User: The target is a 2'-5' RNA ligase from Actinomycetes: MLQSVEALLDPVLDASVREEWARLLEAGLPSQARHTGSSNAPHVTLAVAERIGADVDARLAGAVPADLPALRLGGVLVFPGRSGRCVLARSVVVSAGLLDLHARLLDVVGDEPGVVAHVRPDAWTPHVTLAHRLDVGLLPAALAALDDVGREREGRVGGVRRWDPEAQETWLL

The starting design is a 63-residue minibinder: RRRSSRVVIELVELVRAPFKPGPREVVVEVYLLTRDDGSESYLVLVYIYTPRGVYVFVEEIRR

Where do they meet?

Model: Both the complexes and the binding outcomes described here are computed predictions, not measurements. The binder lays its strands over a target helix carrying Val136, Leu139, Pro140, Leu143 and Ala144, and a neighboring strand carrying Val76, Val78 and Pro80. Beside this nonpolar patch is an acidic target loop containing Asp147, Asp148 and Val149.

All changes are in the binder. Residues numbered above 63 belong to the target, and lower ones to the binder unless stated otherwise. Each trial builds on, and is compared with, the best design so far, called the template.

User: Evaluate how Ser39→Arg + Glu60→Gln affects this binder compared with the starting design.

Model: It probably outperforms the start, and becomes the template. Ser39 has no lasting contact, whereas Arg39 forms a salt bridge with target Asp147, as Arg35 now does too. Glu60 places a negative charge near Asp148. Neutral Gln60 removes that conflict, keeps the contacts with Val149 and adds a hydrogen bond to the Asp147 backbone. Both changes suit an acidic loop, but this trial cannot separate them.

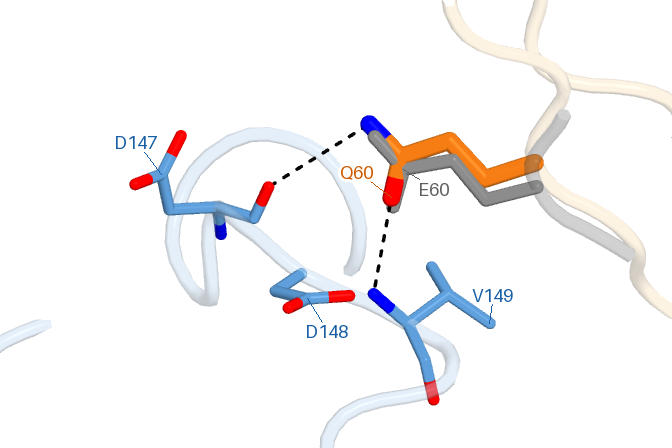
Glu60→Gln beside target Asp147, Asp148 and Val149, with the old side chain gray, the new one orange and target residues blue. Each close-up shows one of several predicted models, with close polar atoms joined by dashes; the text follows the consensus of the predictions, so the two can differ.

User: Is binding better after Leu33→Tyr, or not?

Model: It is not; the prediction is worse. Tyrosine keeps leucine's contact with target Ala144 and adds a hydrogen bond to the Asp147 backbone. However, Ile9 and Arg35 let go of Ala144, and Arg39 loses its salt bridge. The larger ring seems to unsettle its neighbors, despite a new bridge from Asp36 to target Arg23.

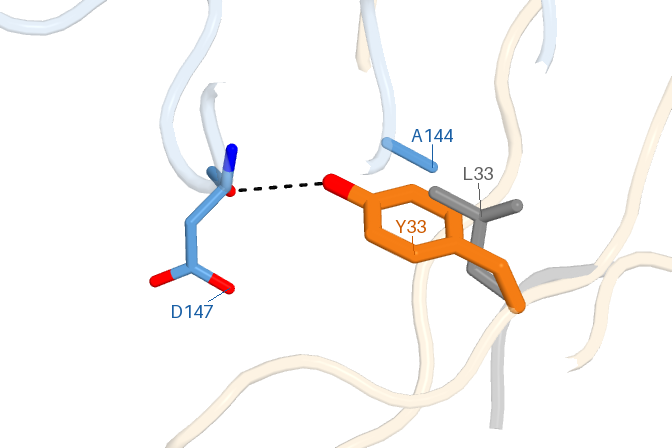
Leu33→Tyr beside target Ala144 and Asp147.

User: Is it true that Ser4→Asp + Arg39→Thr would leave binding unaffected?

Model: No, predicted binding drops. Ser4, in a binder loop, hydrogen-bonds to target Glu26; aspartate loses that bond and shares the glutamate's charge. Short, neutral Thr39 cannot replace arginine's salt bridge with Asp147. Either loss could be responsible.

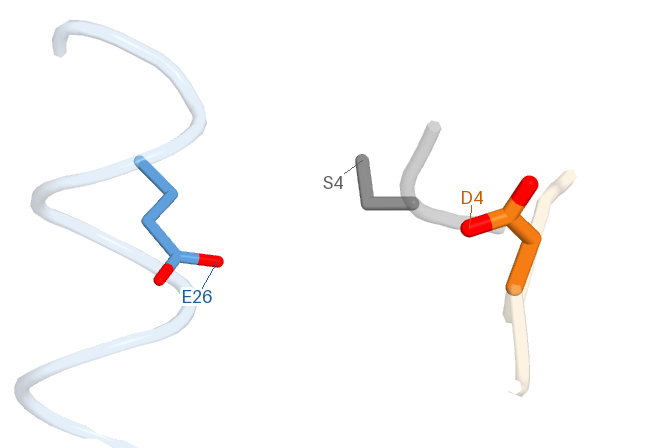
Ser4→Asp with target Glu26.

User: How does Tyr31→Met compare with the template?

Model: It probably underperforms by a wide margin. Tyr31, on the second strand, rests against target Pro140, and with methionine the binder has no reliable placement. Aromatic rings stack well on proline, so a flexible chain may be a poor substitute for that flat face.

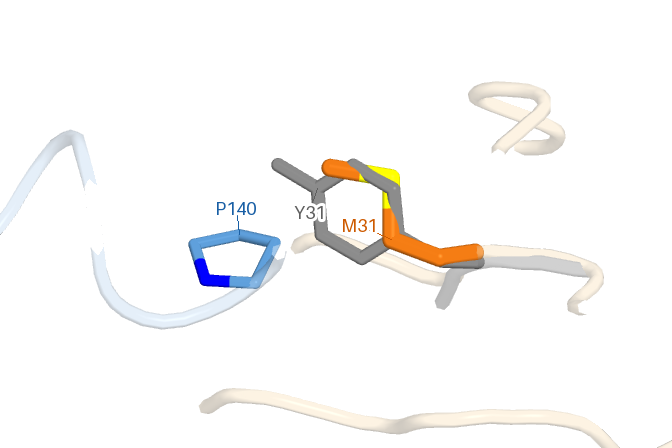
Tyr31→Met with target Pro140.

User: Does Tyr47→Thr improve binding, or not?

Model: No, it is predicted to be worse. Tyr47 reaches from the third strand to target Val136. Threonine makes no lasting contact, presumably because it is too short. Farther away, Gln60 loses its hydrogen bond to the Asp147 backbone.

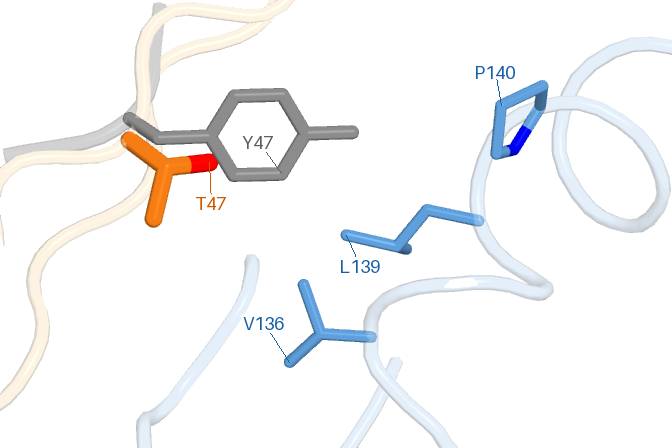
Tyr47→Thr with target Val136, Leu139 and Pro140.

User: Would binding stay the same with Leu45→Val?

Model: No, it is expected to fall sharply. Leu45, also on the third strand, nestles among target Leu139, Pro140 and Leu143, while the valine variant cannot be placed with confidence. Valine is still nonpolar and suits a strand, so leucine's extra reach is probably what matters.

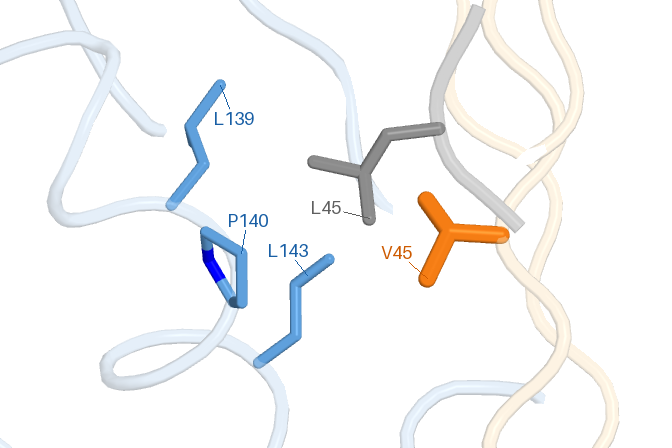
Leu45→Val with target Leu139, Pro140 and Leu143.

User: Evaluate Ala17→Arg against the template.

Model: It probably outperforms the template, so Arg17 is carried forward. Neither residue at this first-strand position touches the target consistently, and the only contact difference is that Gln60 loses its bond to the Asp147 backbone. The contacts do not explain the gain.

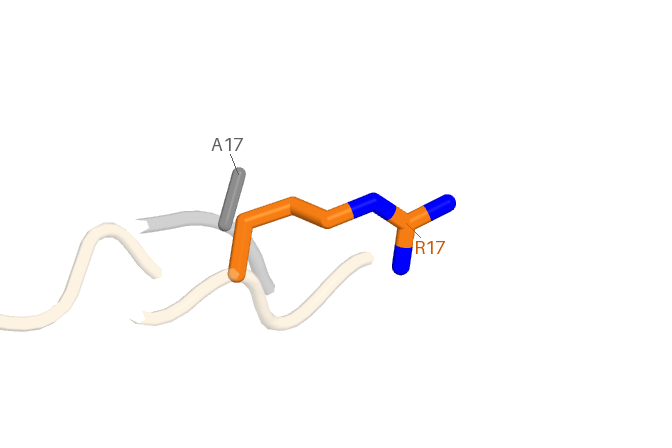
Ala17→Arg, with no target residue near enough to draw.

User: Is binding better after Ile9→Phe, or not?

Model: No, modeled binding is worse. Ile9, on the first strand, touches target Ala144. Phenylalanine also covers Pro140 and Ala141, and Ser4 and Ser5 pick up contacts nearby. But Arg35 loses its bond to the Ala144 backbone, Arg39 its salt bridge and Leu43 its contact with Pro140. The added surface apparently fails to repay those losses.

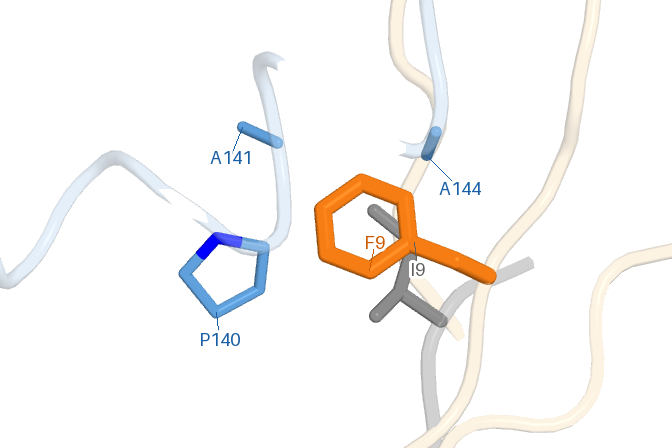
Ile9→Phe with target Pro140, Ala141 and Ala144.

User: Is it true that Val54→Leu would make no difference?

Model: No, predicted binding rises, and Leu54 joins the template. Val54, on the fourth strand, only grazes target Pro80 and Val136; the longer leucine settles against Pro80, plausibly filling a gap. Ile9 gains Pro140 and Arg62 bonds to the Asp147 backbone, although Tyr55 gives up Pro80 and Val56 gives up Leu139.

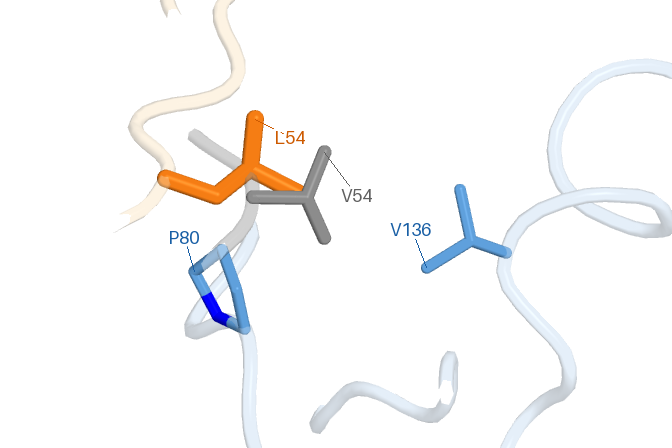
Val54→Leu with target Pro80 and Val136.

User: How does Arg6→Tyr + Val56→Phe fare against the template?

Model: It probably does far worse. Loop position 6 has no lasting contact with either side chain. On the fourth strand, Val56 touches target Val78, and phenylalanine extends to Leu139 and Leu143 as well. Meanwhile, Ile9 and Leu43 leave Pro140, and Val58 trades Val76 for Val149. This suggests a shifted fit, but does not isolate either change.

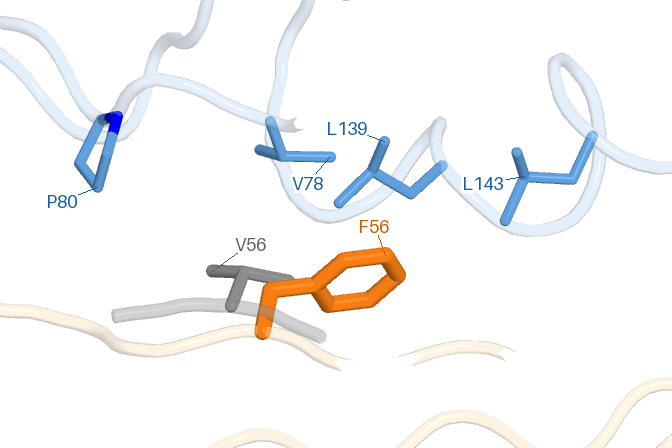
Val56→Phe with target Val78, Pro80, Leu139 and Leu143.

User: Is binding better with Val7→Pro + Val56→Phe, or not?

Model: No, it is computed to be worse. Val7 skims target Ala144, whereas Pro7 lies against Asp147. Phe56 again adds Leu139 and Leu143, while Leu43 loses Pro140. The Arg35 bond to Ala144 and the Arg39 salt bridge also disappear. Proline may distort the first strand, the ring may crowd the interface, or both.

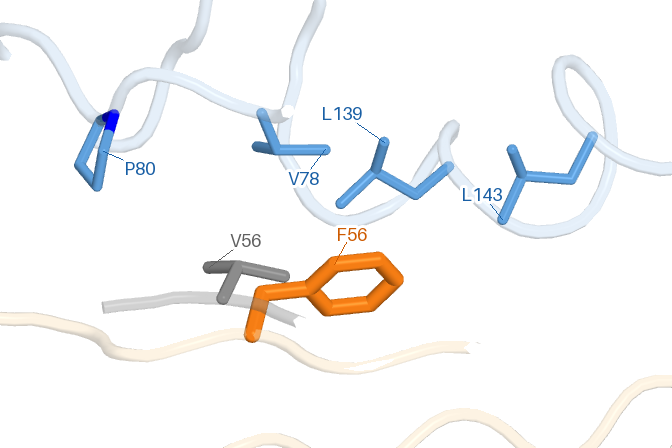
Val56→Phe beside target Val78, Pro80, Leu139 and Leu143.

User: Would Arg24→Val + Val56→Phe leave binding unaffected?

Model: No, a large drop is predicted. Loop position 24 has no regular target partner before or after. Phe56 makes the same wider contact, while Ile9 and Leu43 lose target Pro140 and Leu54 loses Pro80. Suspicion falls on the recurring phenylalanine, though Val24 could contribute.

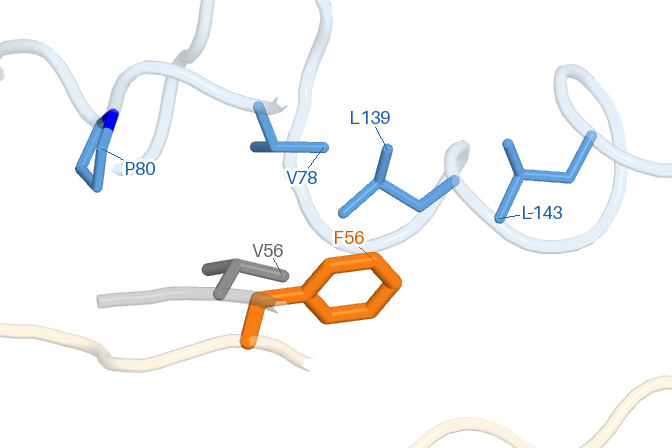
Val56→Phe shown with target Val78, Pro80, Leu139 and Leu143.

User: Evaluate Val56→Phe alone against the template.

Model: It probably underperforms badly, so this change needs no partner to do harm. The ring keeps target Val78 and gains Leu139 and Leu143, but Ile9, Leu43 and Leu54 again lose their proline contacts. A likely reading is that it acts as a wedge, where compact valine lets the surrounding side chains sit close.

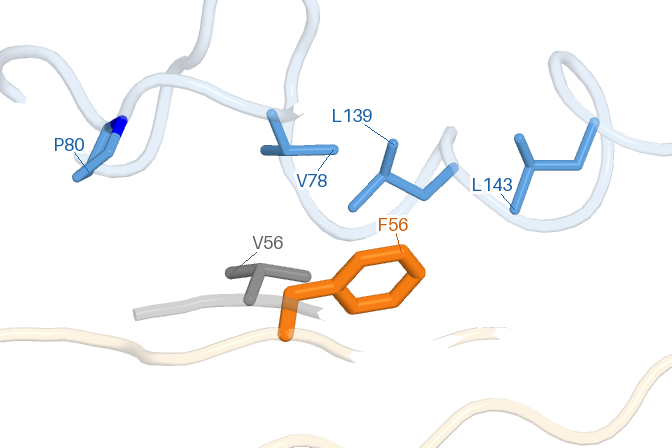
Val56→Phe near target Val78, Pro80, Leu139 and Leu143.

User: Does binding improve after Ile9→Phe + Val56→Phe, or not?

Model: No, the prediction is worse. Phe9 adds target Ala141, Phe56 adds Leu139 and Leu143, and Ser4 meets Ala141 and Ala145. The losses at Arg35, Arg39 and Leu43 repeat those seen with Phe9 alone. The setback is smaller than with Phe56 alone, perhaps because the binder settles differently around the two rings.

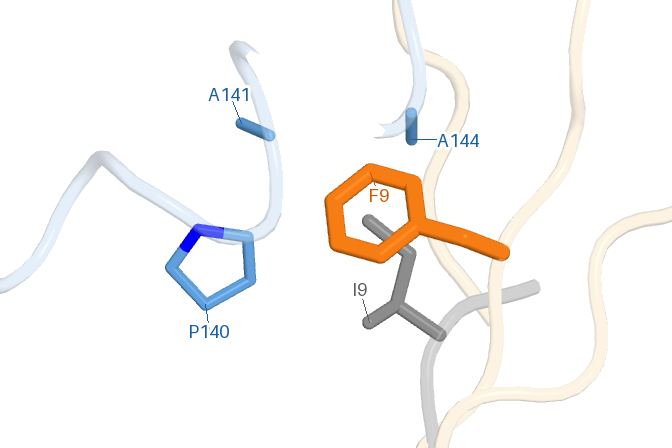
Ile9→Phe beside target Pro140, Ala141 and Ala144.

User: Is it true that Arg6→Tyr alone would leave binding unaffected?

Model: No, predicted binding falls steeply. Neither side chain holds onto the target, yet Ile9 loses Pro140 and Arg62 loses its bond to the Asp147 backbone. Arginine's charge or its influence on the binder loop might matter, but direct contacts do not account for so large an effect.

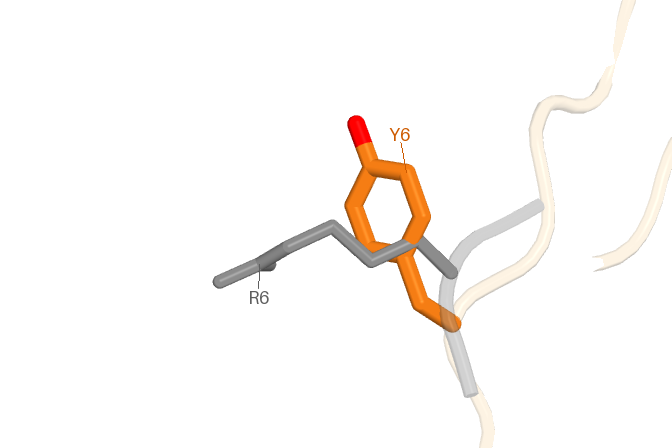
Arg6→Tyr, with no target residue near enough to draw.

User: How does Val56→Pro compare with the template?

Model: It probably falls far short. Valine rests on target Val78, but the proline variant yields no trustworthy binding arrangement. Proline lacks the backbone NH used in strand pairing and restricts backbone shape, so it may deform the fourth strand.

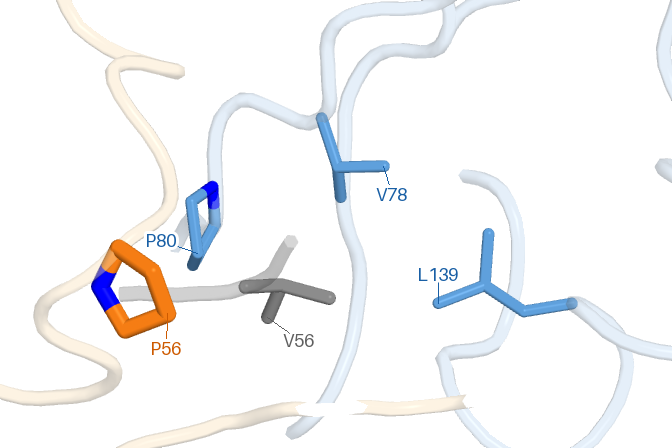
Val56→Pro, with the variant laid onto the earlier design's pose beside target Val78, Pro80 and Leu139.

User: Is binding better after Leu54→Phe, or not?

Model: No, it is expected to be worse. Phenylalanine keeps leucine's contact with target Pro80 and adds Cys86 and Val136, while Ile9 gains Ala141 and Val56 regains Leu139. No lost contact explains the result. Since leucine fares better than both valine and phenylalanine, this spot may favor an intermediate size.

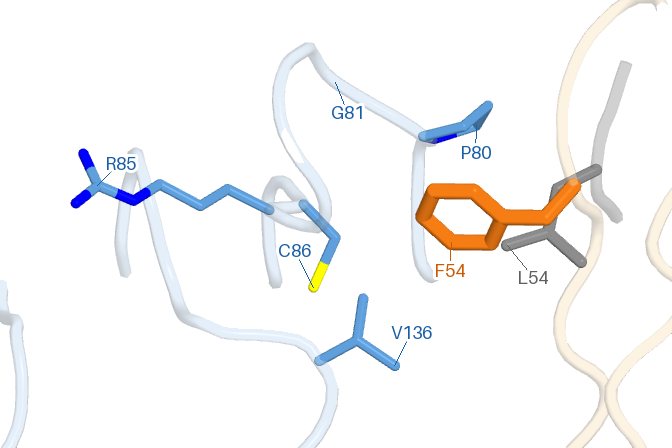
Leu54→Phe with target Pro80, Gly81, Arg85, Cys86 and Val136.

User: Would binding be unchanged by Gln60→Glu?

Model: No, modeled binding drops. Gln60, on the fourth strand, hydrogen-bonds to target Asp147 and the backbones of Asp148 and Val149. Glutamate keeps only the Val149 contacts and returns a negative charge to the vicinity of Asp148. Ile9 also loses Pro140, and Arg62 its backbone bond. This reversal isolates glutamine's benefit, probably because its amide donates hydrogen bonds without repelling the loop.

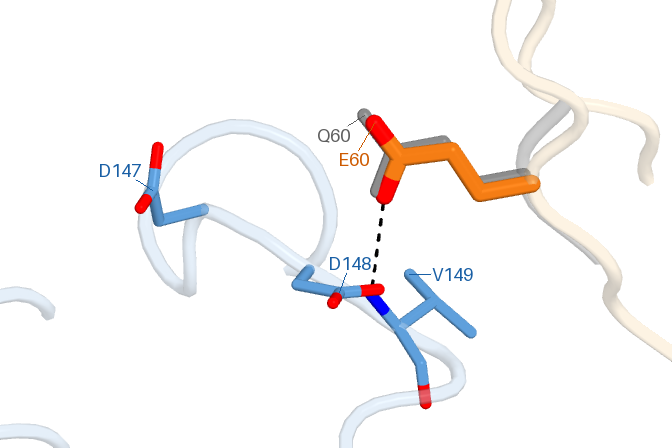
Gln60→Glu with target Asp147, Asp148 and Val149.

User: Evaluate how Arg6→Tyr + Val8→Gly affects the template.

Model: It probably performs much worse. Tyr6 now reaches target Ala144 and Ala145, where Arg6 has no lasting contact, but Ile9 and Arg35 lose Ala144 and the Arg39 salt bridge breaks. Position 8 has no regular target partner either way. Glycine may loosen the first strand, though Tyr6 already causes a large predicted drop alone.

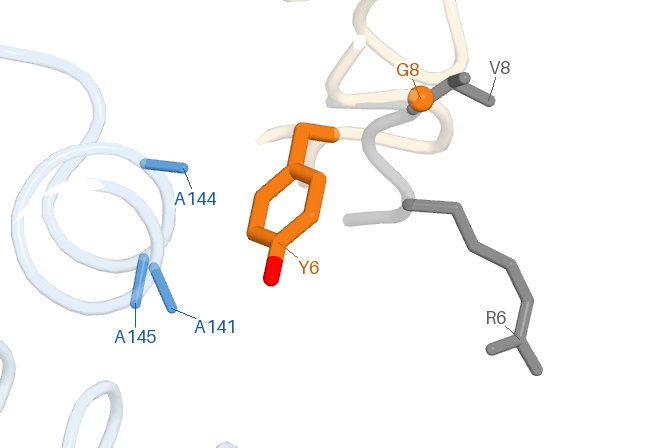
Arg6→Tyr + Val8→Gly, with the old binder laid onto the new pose beside target Ala141, Ala144 and Ala145.

User: Which design is best overall?

Model: The one carrying Ala17→Arg + Ser39→Arg + Val54→Leu + Glu60→Gln. It is predicted to bind far better than the start, with a confidently modeled interface.

Its sequence is: RRRSSRVVIELVELVRRPFKPGPREVVVEVYLLTRDDGRESYLVLVYIYTPRGLYVFVEQIRR

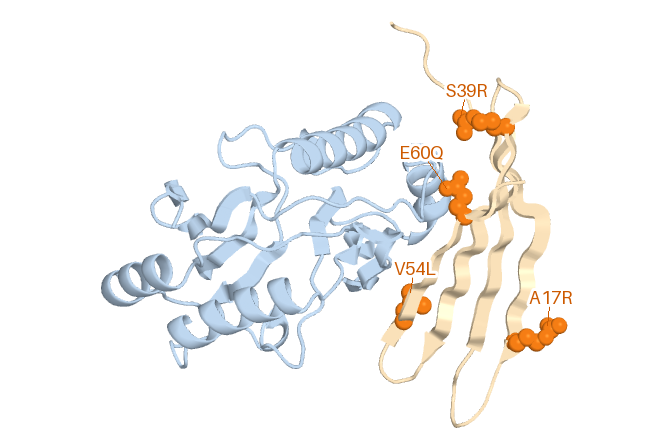
The whole final complex, with the target pale blue, the binder pale orange and side chains that differ from the start as orange spheres.

User: What does this target want from a binder?

Model: The predictions favor a nonpolar face with closely matched side chain sizes. Against the target helix, that means aromatic Tyr31 on Pro140, Leu45 reaching among Leu139, Pro140 and Leu143, and Tyr47 extending to Val136. Around them, aliphatic residues fare better than the aromatic replacements tried: Ile9 and Leu33 by Ala144, Leu54 on Pro80 and Val56 on Val78. Leu43 and Val58 complete the face, though no trial varies them.

At the target's acidic loop, the predictions favor positive charges and hydrogen-bond donors: Arg35 and Arg39 for Asp147, Arg62 for Asp148, and neutral Gln60 alongside. They also prefer arginine to tyrosine at position 6 and to alanine at 17, for reasons the contacts leave open.

They argue against an acid at 60, proline at 56, smaller side chains at 31, 45 or 47, and bulky rings at 9, 33, 54 or 56. Those rings all gain contacts yet lower predicted binding, often as their neighbors lose their hold on the target.